# Minibinder substitutions against a TonB C-terminal domain-containing protein

The target was the TonB C-terminal domain-containing protein from Hymenobacter coccineus.

Target sequence: MGRVAGVAVVPTAPAETATAAQRLAFTVPPNSAVVGAMPAGPTLAPAPVGGLGPLRDQLRREAAEFVPEDAPLKGSVRVRFTVGSDGKFSNLKVVRGLRADYDAEALRLVCEGPSWVPGVAGGRRAALPVELDVVF

Starting binder sequence: MESREERIKRIKREIEIRYRKMLKWNEEFYRLFLEDLREVGGDSAMRKAYTERFLEFVKENLKRFMKYVEEKKKQ

Predicted structure:
Amino acid sequence: MGRVAGVAVVPTAPAETATAAQRLAFTVPPNSAVVGAMPAGPTLAPAPVGGLGPLRDQLRREAAEFVPEDAPLKGSVRVRFTVGSDGKFSNLKVVRGLRADYDAEALRLVCEGPSWVPGVAGGRRAALPVELDVVF
Amino acid sequence: MESREERIKRIKREIEIRYRKMLKWNEEFYRLFLEDLREVGGDSAMRKAYTERFLEFVKENLKRFMKYVEEKKKQ
């Protein structure tokens, strides 16, 4: 469901918006003098296959099923990782923990979660960091 | 000192240049998107993910352009 922030204010459906955006993107008169130098365009963060919404829903369900080793806690674990330009994870770590057992579970859930598509910087696939909260 | 008519012409030209830059960024990113789809092949979940990425890029560019226009209208 990766909802773009501006889609809710657009009068057309997402598919129709995509078609309109494609027309807008490619309705360009010939010009050679305006070719810009790098970097081009906005930076986009890496995205999980299936979208952030479904990922957060999945993480909440799985976190709710976790049986801790000691007294239960409520809270969240923030994990950070880099999605490489090839889509592979690196540097997966906890940057704000709750307790060692919860921290280990959060890392497991992210590691065993969906694939990610690389982020974009300078008009190219780029290795970019992601932070996620796993809510218990 | 810039007259009102000269200011309006300058602002319109600046908006046109920014619009063309947005189109160029979209075109360059569309080429990347086609390469991504070719590499992914028939994996429908990955194809959908890359399609959503392309839509996000175009929408973000449009949003930034609209904000630029709004700021120029305040001048």

All structures and binding effects described here are computed estimates that only experiments could confirm.

## Round 1: Leu32Asp

Leu32Asp, in the binder's first helix, was predicted to improve binding greatly. Leucine had only packed against target Arg124, whereas aspartate formed salt bridges with both Arg124 and Arg125. The binder shifted, and its Glu35 took over from Glu39 in pairing with target Arg125. A negative charge probably suited these adjacent arginines better than a hydrocarbon side chain did. This variant became the current lead.

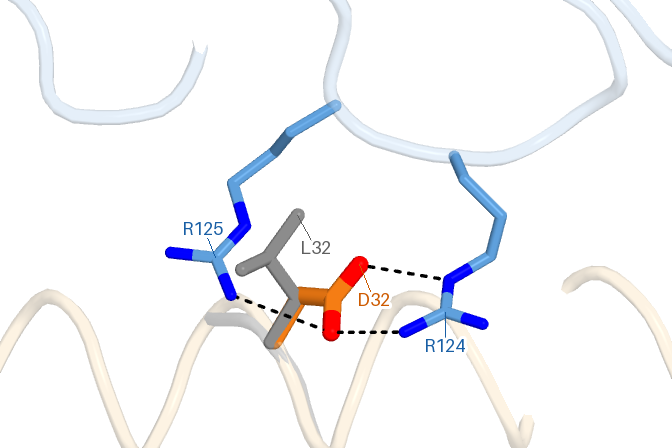
Binder Leu32Asp beside target Arg124 and Arg125, with the old side chain in gray, the new one in orange and target residues in blue. Here and below, any dashes link polar atoms that lie close in one sampled model; the discussion ignores those that don't recur across predictions.

## Round 2: Ile15Phe, Arg20Tyr, Phe54Leu and Phe57Ser

Together, Ile15Phe, Arg20Tyr, Phe54Leu and Phe57Ser were expected to reduce affinity sharply. Binder positions 15 and 54 made no steady target contact before or after, and position 20 only grazed the target. Phe57, in the second helix, had rested against target Pro42, Leu44, Val120 and Gly123, while serine hardly reached Leu44 and Val120. Losing that broad nonpolar contact was the likeliest cause, although the other substitutions could have contributed. The current lead was kept.

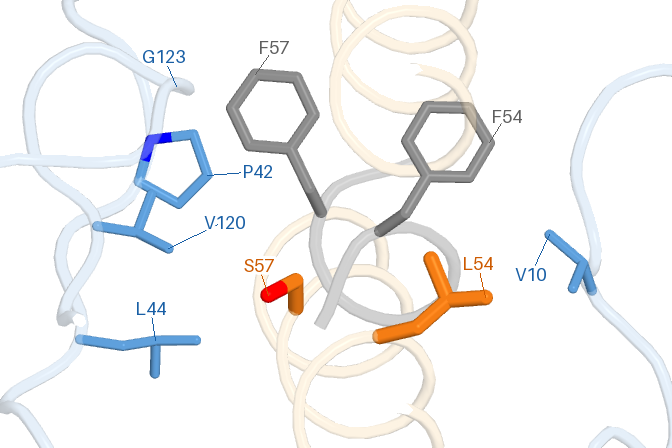
Binder Phe57Ser and Phe54Leu with target Pro42, Leu44, Val120 and Gly123.

## Round 3: Phe29Met

The prediction for Phe29Met, in the first helix, was that it would impair binding. Methionine kept the contact with target Val120 and added one with Arg124 as the binder moved, so the contacts did not explain the decline. The substitution was set aside.

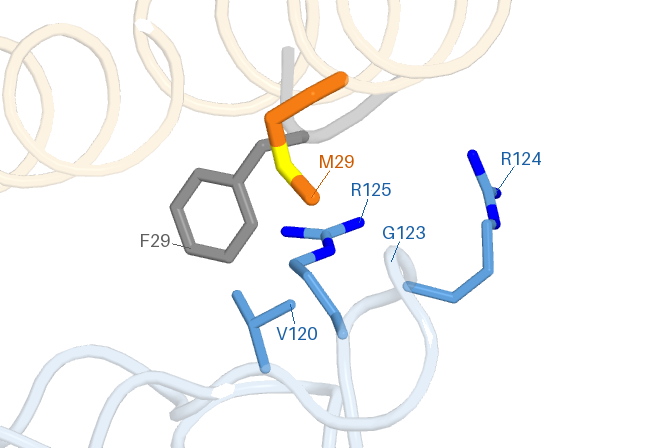
Binder Phe29Met near target Val120, Gly123, Arg124 and Arg125.

## Round 4: Tyr50His

Tyr50His was expected to leave affinity essentially unchanged. Tyrosine, in the second helix, had lain against target Val117 and Pro118, and the smaller histidine ring retained only Val117. The Pro118 contact therefore seemed dispensable here. The current lead kept its tyrosine.

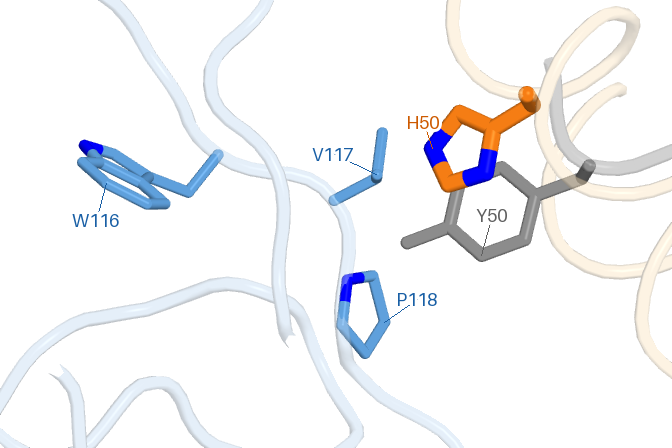
Binder Tyr50His beside target Trp116, Val117 and Pro118.

## Round 5: Tyr50Trp

Tyr50Trp was predicted to impair binding severely. Tryptophan touched the same target residues as tyrosine, Val117 and Pro118, but the binder shifted and its Glu35 lost the salt bridge to target Arg125. Since histidine had been tolerated, the site may have had room for a single ring but not for a fused pair. The variant was dropped.

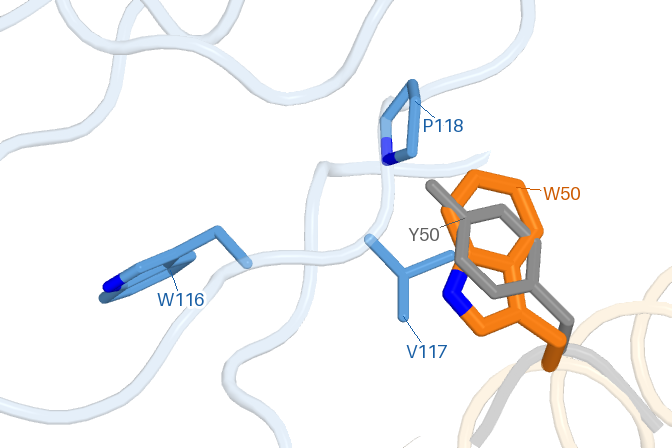
Binder Tyr50Trp beside target Trp116, Val117 and Pro118.

## Round 6: Arg53Ile

A large reduction in affinity was expected from Arg53Ile. Arginine had reached from the second helix to pack against target Leu44 and hydrogen-bond to the backbone of Ala45 and Pro118, linking two stretches of loop. Isoleucine, short and without a side-chain donor, touched only target Val117. Binder Asp32 also lost its hold on target Arg125, suggesting that Arg53 helped position the whole binder. Arginine stayed.

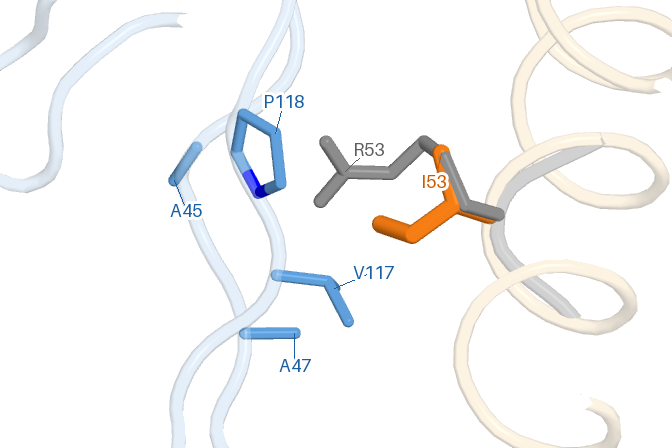
Binder Arg53Ile with target Ala45, Ala47, Val117 and Pro118.

## Round 7: Glu27Leu, Glu35Asp, Asp36Asn and Ala49Pro

The combination of Glu27Leu, Glu35Asp, Asp36Asn and Ala49Pro was predicted to hurt binding badly. The variant could not be placed reliably on the target, so its contacts were unknown. In the current lead, binder Glu27 had no steady contact, Glu35 and Asp36 paired with target Arg125, and Ala49 sat against target Val49. Asparagine removed a charge and proline may have distorted the second helix, but neither effect was isolated. None of these substitutions was kept.

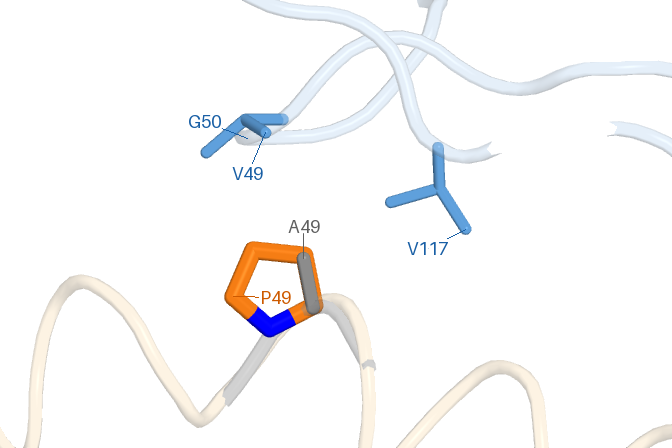
Binder Ala49Pro, laid onto the earlier design's pose, near target Val49, Gly50 and Val117.

## Round 8: Glu27Met, Ala45Phe, Met46Gln and Arg53Trp

Glu27Met, Ala45Phe, Met46Gln and Arg53Trp were jointly expected to reduce affinity steeply. Again, no dependable bound arrangement emerged. Binder Glu27 had made no steady contact, Ala45 had brushed target Val49, and Met46 had packed against target Ser115. Tryptophan was unlikely to reproduce the backbone hydrogen bonds of binder Arg53, and the added bulk at position 45 may have crowded the interface, though the blame could not be apportioned. The current lead stood.

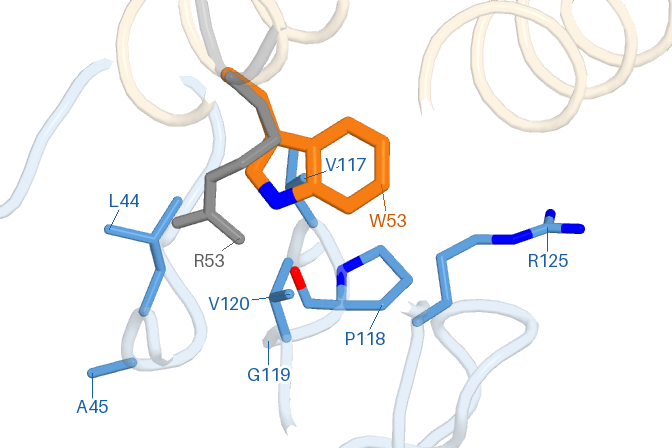
Binder Arg53Trp, laid onto the earlier design's pose, among target Leu44, Ala45, Val117, Pro118 and Val120.

## Round 9: Arg18Tyr, Phe29Met, Met46Ala and Arg64Gln

As a set, Arg18Tyr, Phe29Met, Met46Ala and Arg64Gln were expected to enhance affinity. Binder Arg18 had only skimmed target Pro39, whereas tyrosine packed against both Met38 and Pro39, a nonpolar surface suited to an aromatic ring. Binder Met29 touched target Val120, Arg124 and Arg125, and Ala46 gave up the contact with target Ser115 for a faint one with Val49. At binder position 64, glutamine moved the backbone hydrogen bond from target Ala40 to Gly41.

In the shifted complex, binder Tyr68 also reached target Pro39, while the salt bridges from binder Asp32 to target Arg124 and from binder Glu35 to target Arg125 were lost. Better coverage around target Pro39 may have outweighed those losses. No single substitution could be credited, and Phe29Met alone had been unfavorable. All four passed into the current lead.

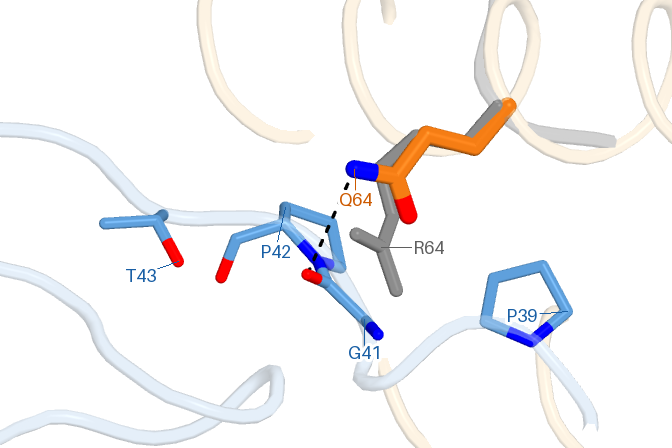
Binder Arg64Gln beside target Pro39, Gly41, Pro42 and Thr43.

## Round 10: Met29Glu, Asp32Leu, Glu35Ala and Glu39Asn

Little net change in binding was predicted for Met29Glu, Asp32Leu, Glu35Ala and Glu39Asn. Glutamate at binder position 29 traded methionine's packing for a salt bridge with target Arg125. Leu32 packed against that arginine as Asp32 had, and binder positions 35 and 39 still lacked steady contacts. Restoring leucine may have cost little because Asp32 was no longer forming steady salt bridges, or because Glu29 supplied a nearby charge. The current lead was retained.

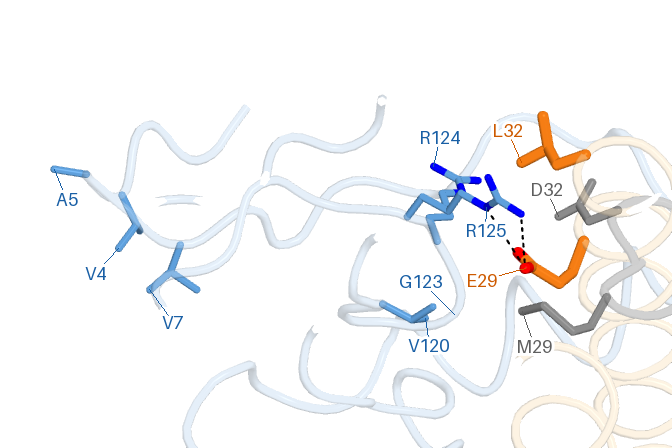
Binder Met29Glu and Asp32Leu with target Val120, Gly123, Arg124 and Arg125.

## Round 11: Glu56Gln

Glu56Gln was expected neither to help nor to hurt appreciably. Both side chains packed against target Leu44 from the second helix, which suggested that the contact did not depend on charge. Glutamate remained in the current lead.

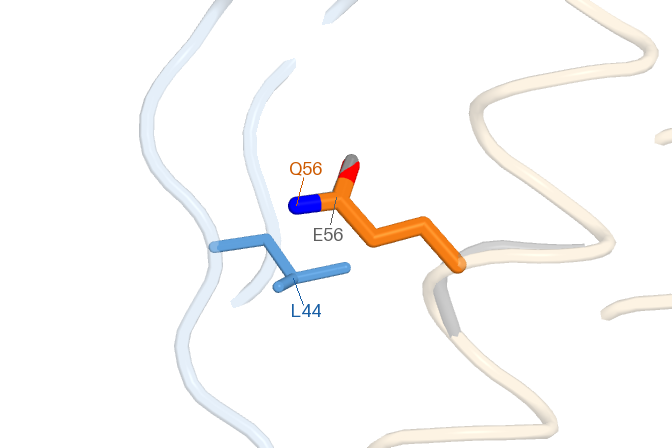
Binder Glu56Gln next to target Leu44.

## Round 12: Arg53Ile

Arg53Ile, now made in the updated lead, was predicted to impair binding. Isoleucine kept the contact with target Val117 but lost Leu44 and the backbone hydrogen bonds to Ala45 and Pro118. The penalty was smaller than in round 6, yet both backgrounds pointed to the value of arginine's reach and hydrogen bonding. The substitution was rejected.

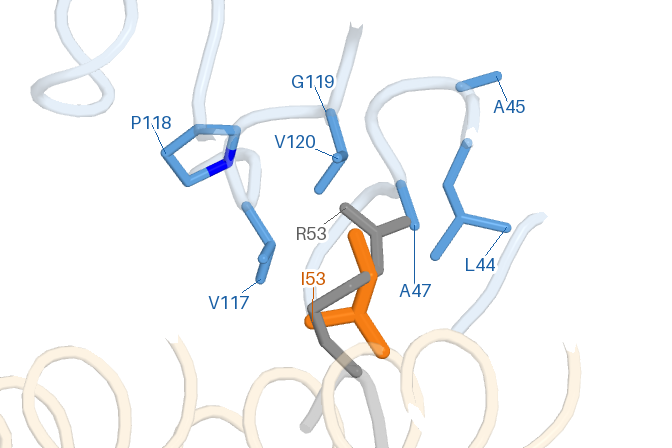
Binder Arg53Ile among target Leu44, Ala45, Val117 and Pro118.

## Round 13: Ala49Leu

Ala49Leu was expected to reduce affinity substantially. Alanine, in the second helix, had fitted against target Val49. Leucine touched Val117 as well, and the binder moved. Despite the extra contact, the larger side chain probably crowded a spot where the helix lay close to the target. Alanine was kept.

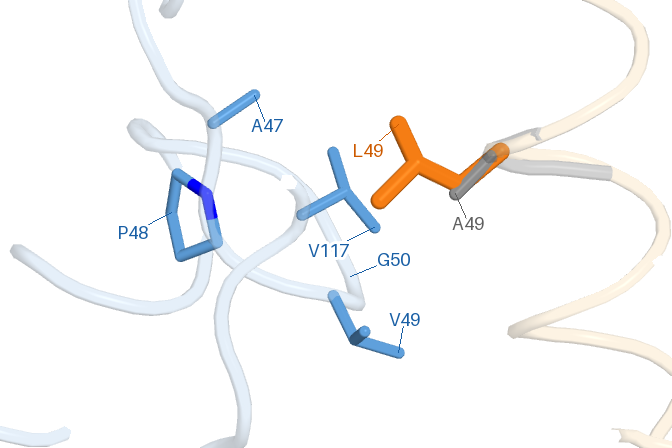
Binder Ala49Leu near target Ala47, Pro48, Val49 and Val117.

## Round 14: Glu35Ala

With Glu35Ala, predicted binding stayed about the same. This first-helix glutamate had lost its salt bridge to target Arg125 in round 9, and alanine made no steady contact either, so there was apparently little to lose. The current lead was unchanged.

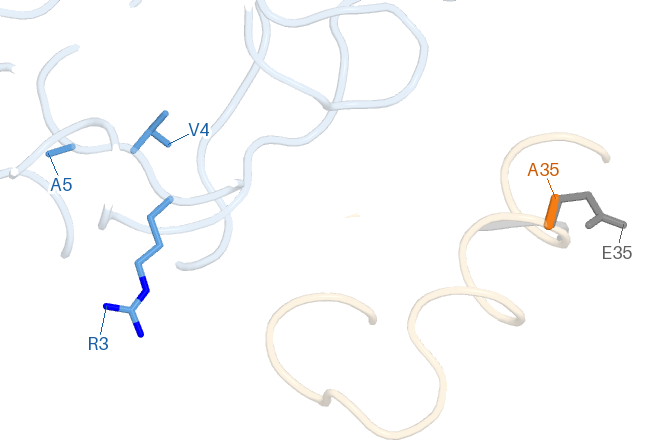
Binder Glu35Ala with target Arg3, Val4 and Ala5.

## Round 15: Glu39Ser

Glu39Ser was expected to have no real effect on affinity. Neither side chain held a steady target contact from this part of the first helix, consistent with a position that had left the interface in round 1. The substitution was not adopted.

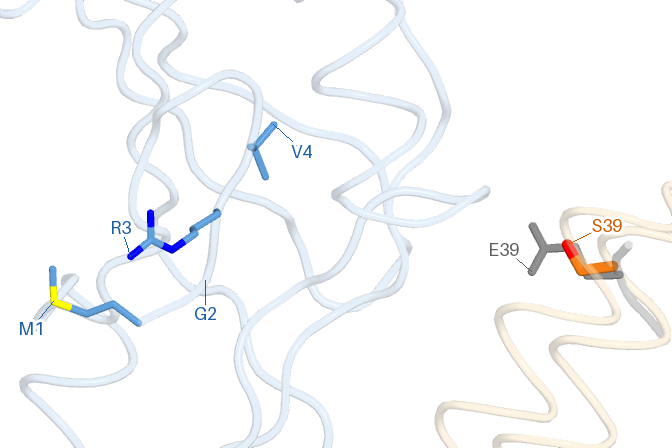
Binder Glu39Ser with target Met1, Gly2, Arg3 and Val4.

## Round 16: Trp25Gln

Trp25Gln was predicted to improve binding. Tryptophan, in the first helix, had covered target Ala40, Gly41, Pro42 and Gly123, whereas glutamine hydrogen-bonded to the backbone of Ala40. As the binder resettled, its Lys21 gained a hydrogen bond to the backbone of target Pro39, although binder Gln64 lost its bond to target Gly41 and binder Met29 left target Arg125. The small residues of this target loop leave its backbone accessible, so a slender polar side chain may have suited it better than a bulky ring. This variant became the current lead.

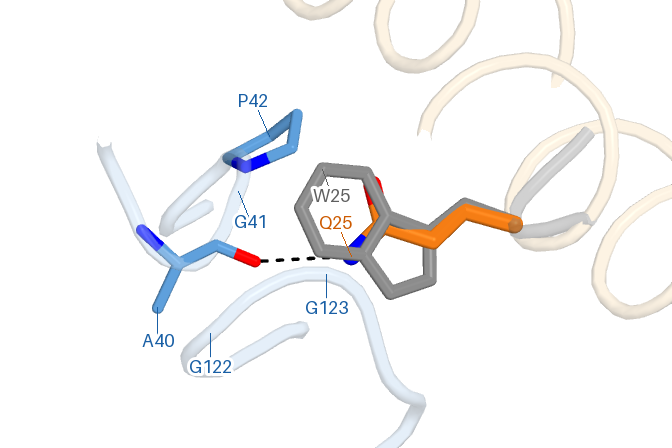
Binder Trp25Gln beside target Ala40, Gly41, Pro42 and Gly123.

## Round 17: Ala49Ile

Ala49Ile was expected to hurt binding considerably. Like leucine, isoleucine touched target Val117 in addition to Val49, and this time binder Tyr50 lost its contact with target Pro118. The two results together suggested that the space was too tight for a large branched side chain. The current lead kept alanine.

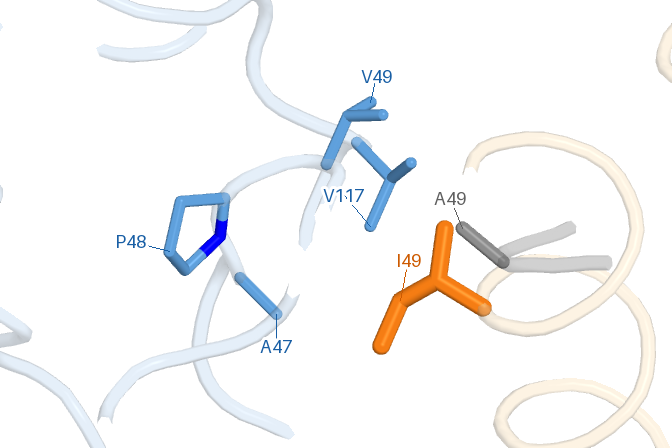
Binder Ala49Ile near target Ala47, Pro48, Val49 and Val117.

## Round 18: Gln25Met, Glu28Asp, Glu56Thr and Phe57Glu

Combining Gln25Met, Glu28Asp, Glu56Thr and Phe57Glu was predicted to impair binding heavily. Methionine packed against target Gly41 but could not keep the hydrogen bond to Ala40, and binder Lys21 lost its bond to target Pro39. Binder Asp28 gave up a marginal contact with target Arg124, while Thr56 still met target Leu44. Glutamate at binder position 57 retained target Pro42 and Val120 but lost Leu44 and Gly123, and put a charge on a nonpolar patch. The changes at positions 25 and 57 were both plausible causes, though neither was tested alone. The variant was discarded.

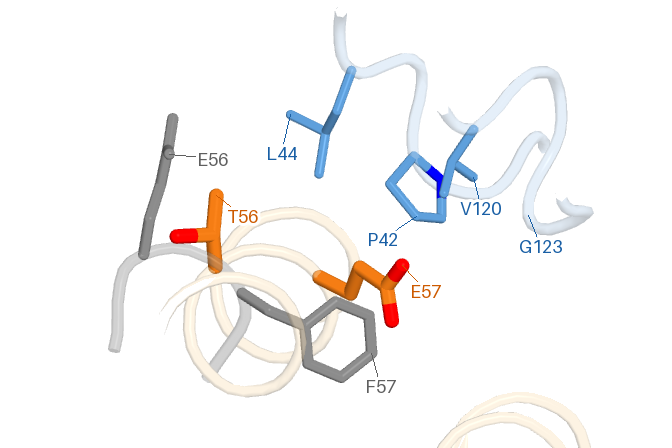
Binder Phe57Glu and Glu56Thr with target Pro42, Leu44, Val120 and Gly123.

## The final design

The best design was the lead from round 16, carrying Arg18Tyr, Trp25Gln, Phe29Met, Leu32Asp, Met46Ala and Arg64Gln. It was predicted to bind far better than the starting design, with a confidently modelled interface.

Final binder sequence: MESREERIKRIKREIEIYYRKMLKQNEEMYRDFLEDLREVGGDSAARKAYTERFLEFVKENLKQFMKYVEEKKKQ

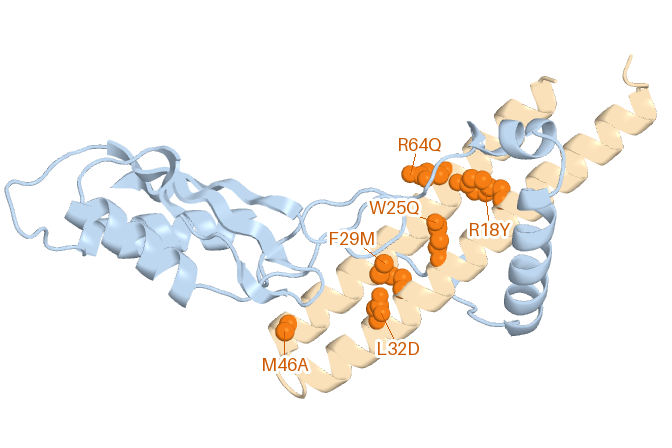
The final complex, with the target in pale blue, the binder in pale orange and side chains that differ from the start as orange spheres.

## What the predictions favored

The predictions favored a binder that spanned two target loop regions, Met38 to Val49 and Trp116 to Arg125. At the center, binder Arg53 supplied a long hydrogen-bond donor for the backbone of target Ala45 and Pro118, and binder Phe57 laid an aromatic ring across target Pro42, Leu44, Val120 and Gly123. Binder position 49 did best as a small alanine, and position 50 accepted a single ring, either tyrosine or histidine.

Along target Met38 to Ala40, the favored design combined packing by binder Tyr18 and Tyr68 with backbone hydrogen bonds from binder Lys21 and Gln25. Near target Arg124 and Arg125, acidic side chains were favored: binder Asp32 brought a large early gain, and Asp36 held the final salt bridge. Binder positions 35, 39 and 56 tolerated the single substitutions tried.

The predictions argued against leucine or isoleucine at binder position 49, tryptophan at 50 and replacement of Arg53. Tryptophan at 25 fared less well than glutamine. Small polar or charged residues at 57 also looked unfavorable, although they were tried only in combinations.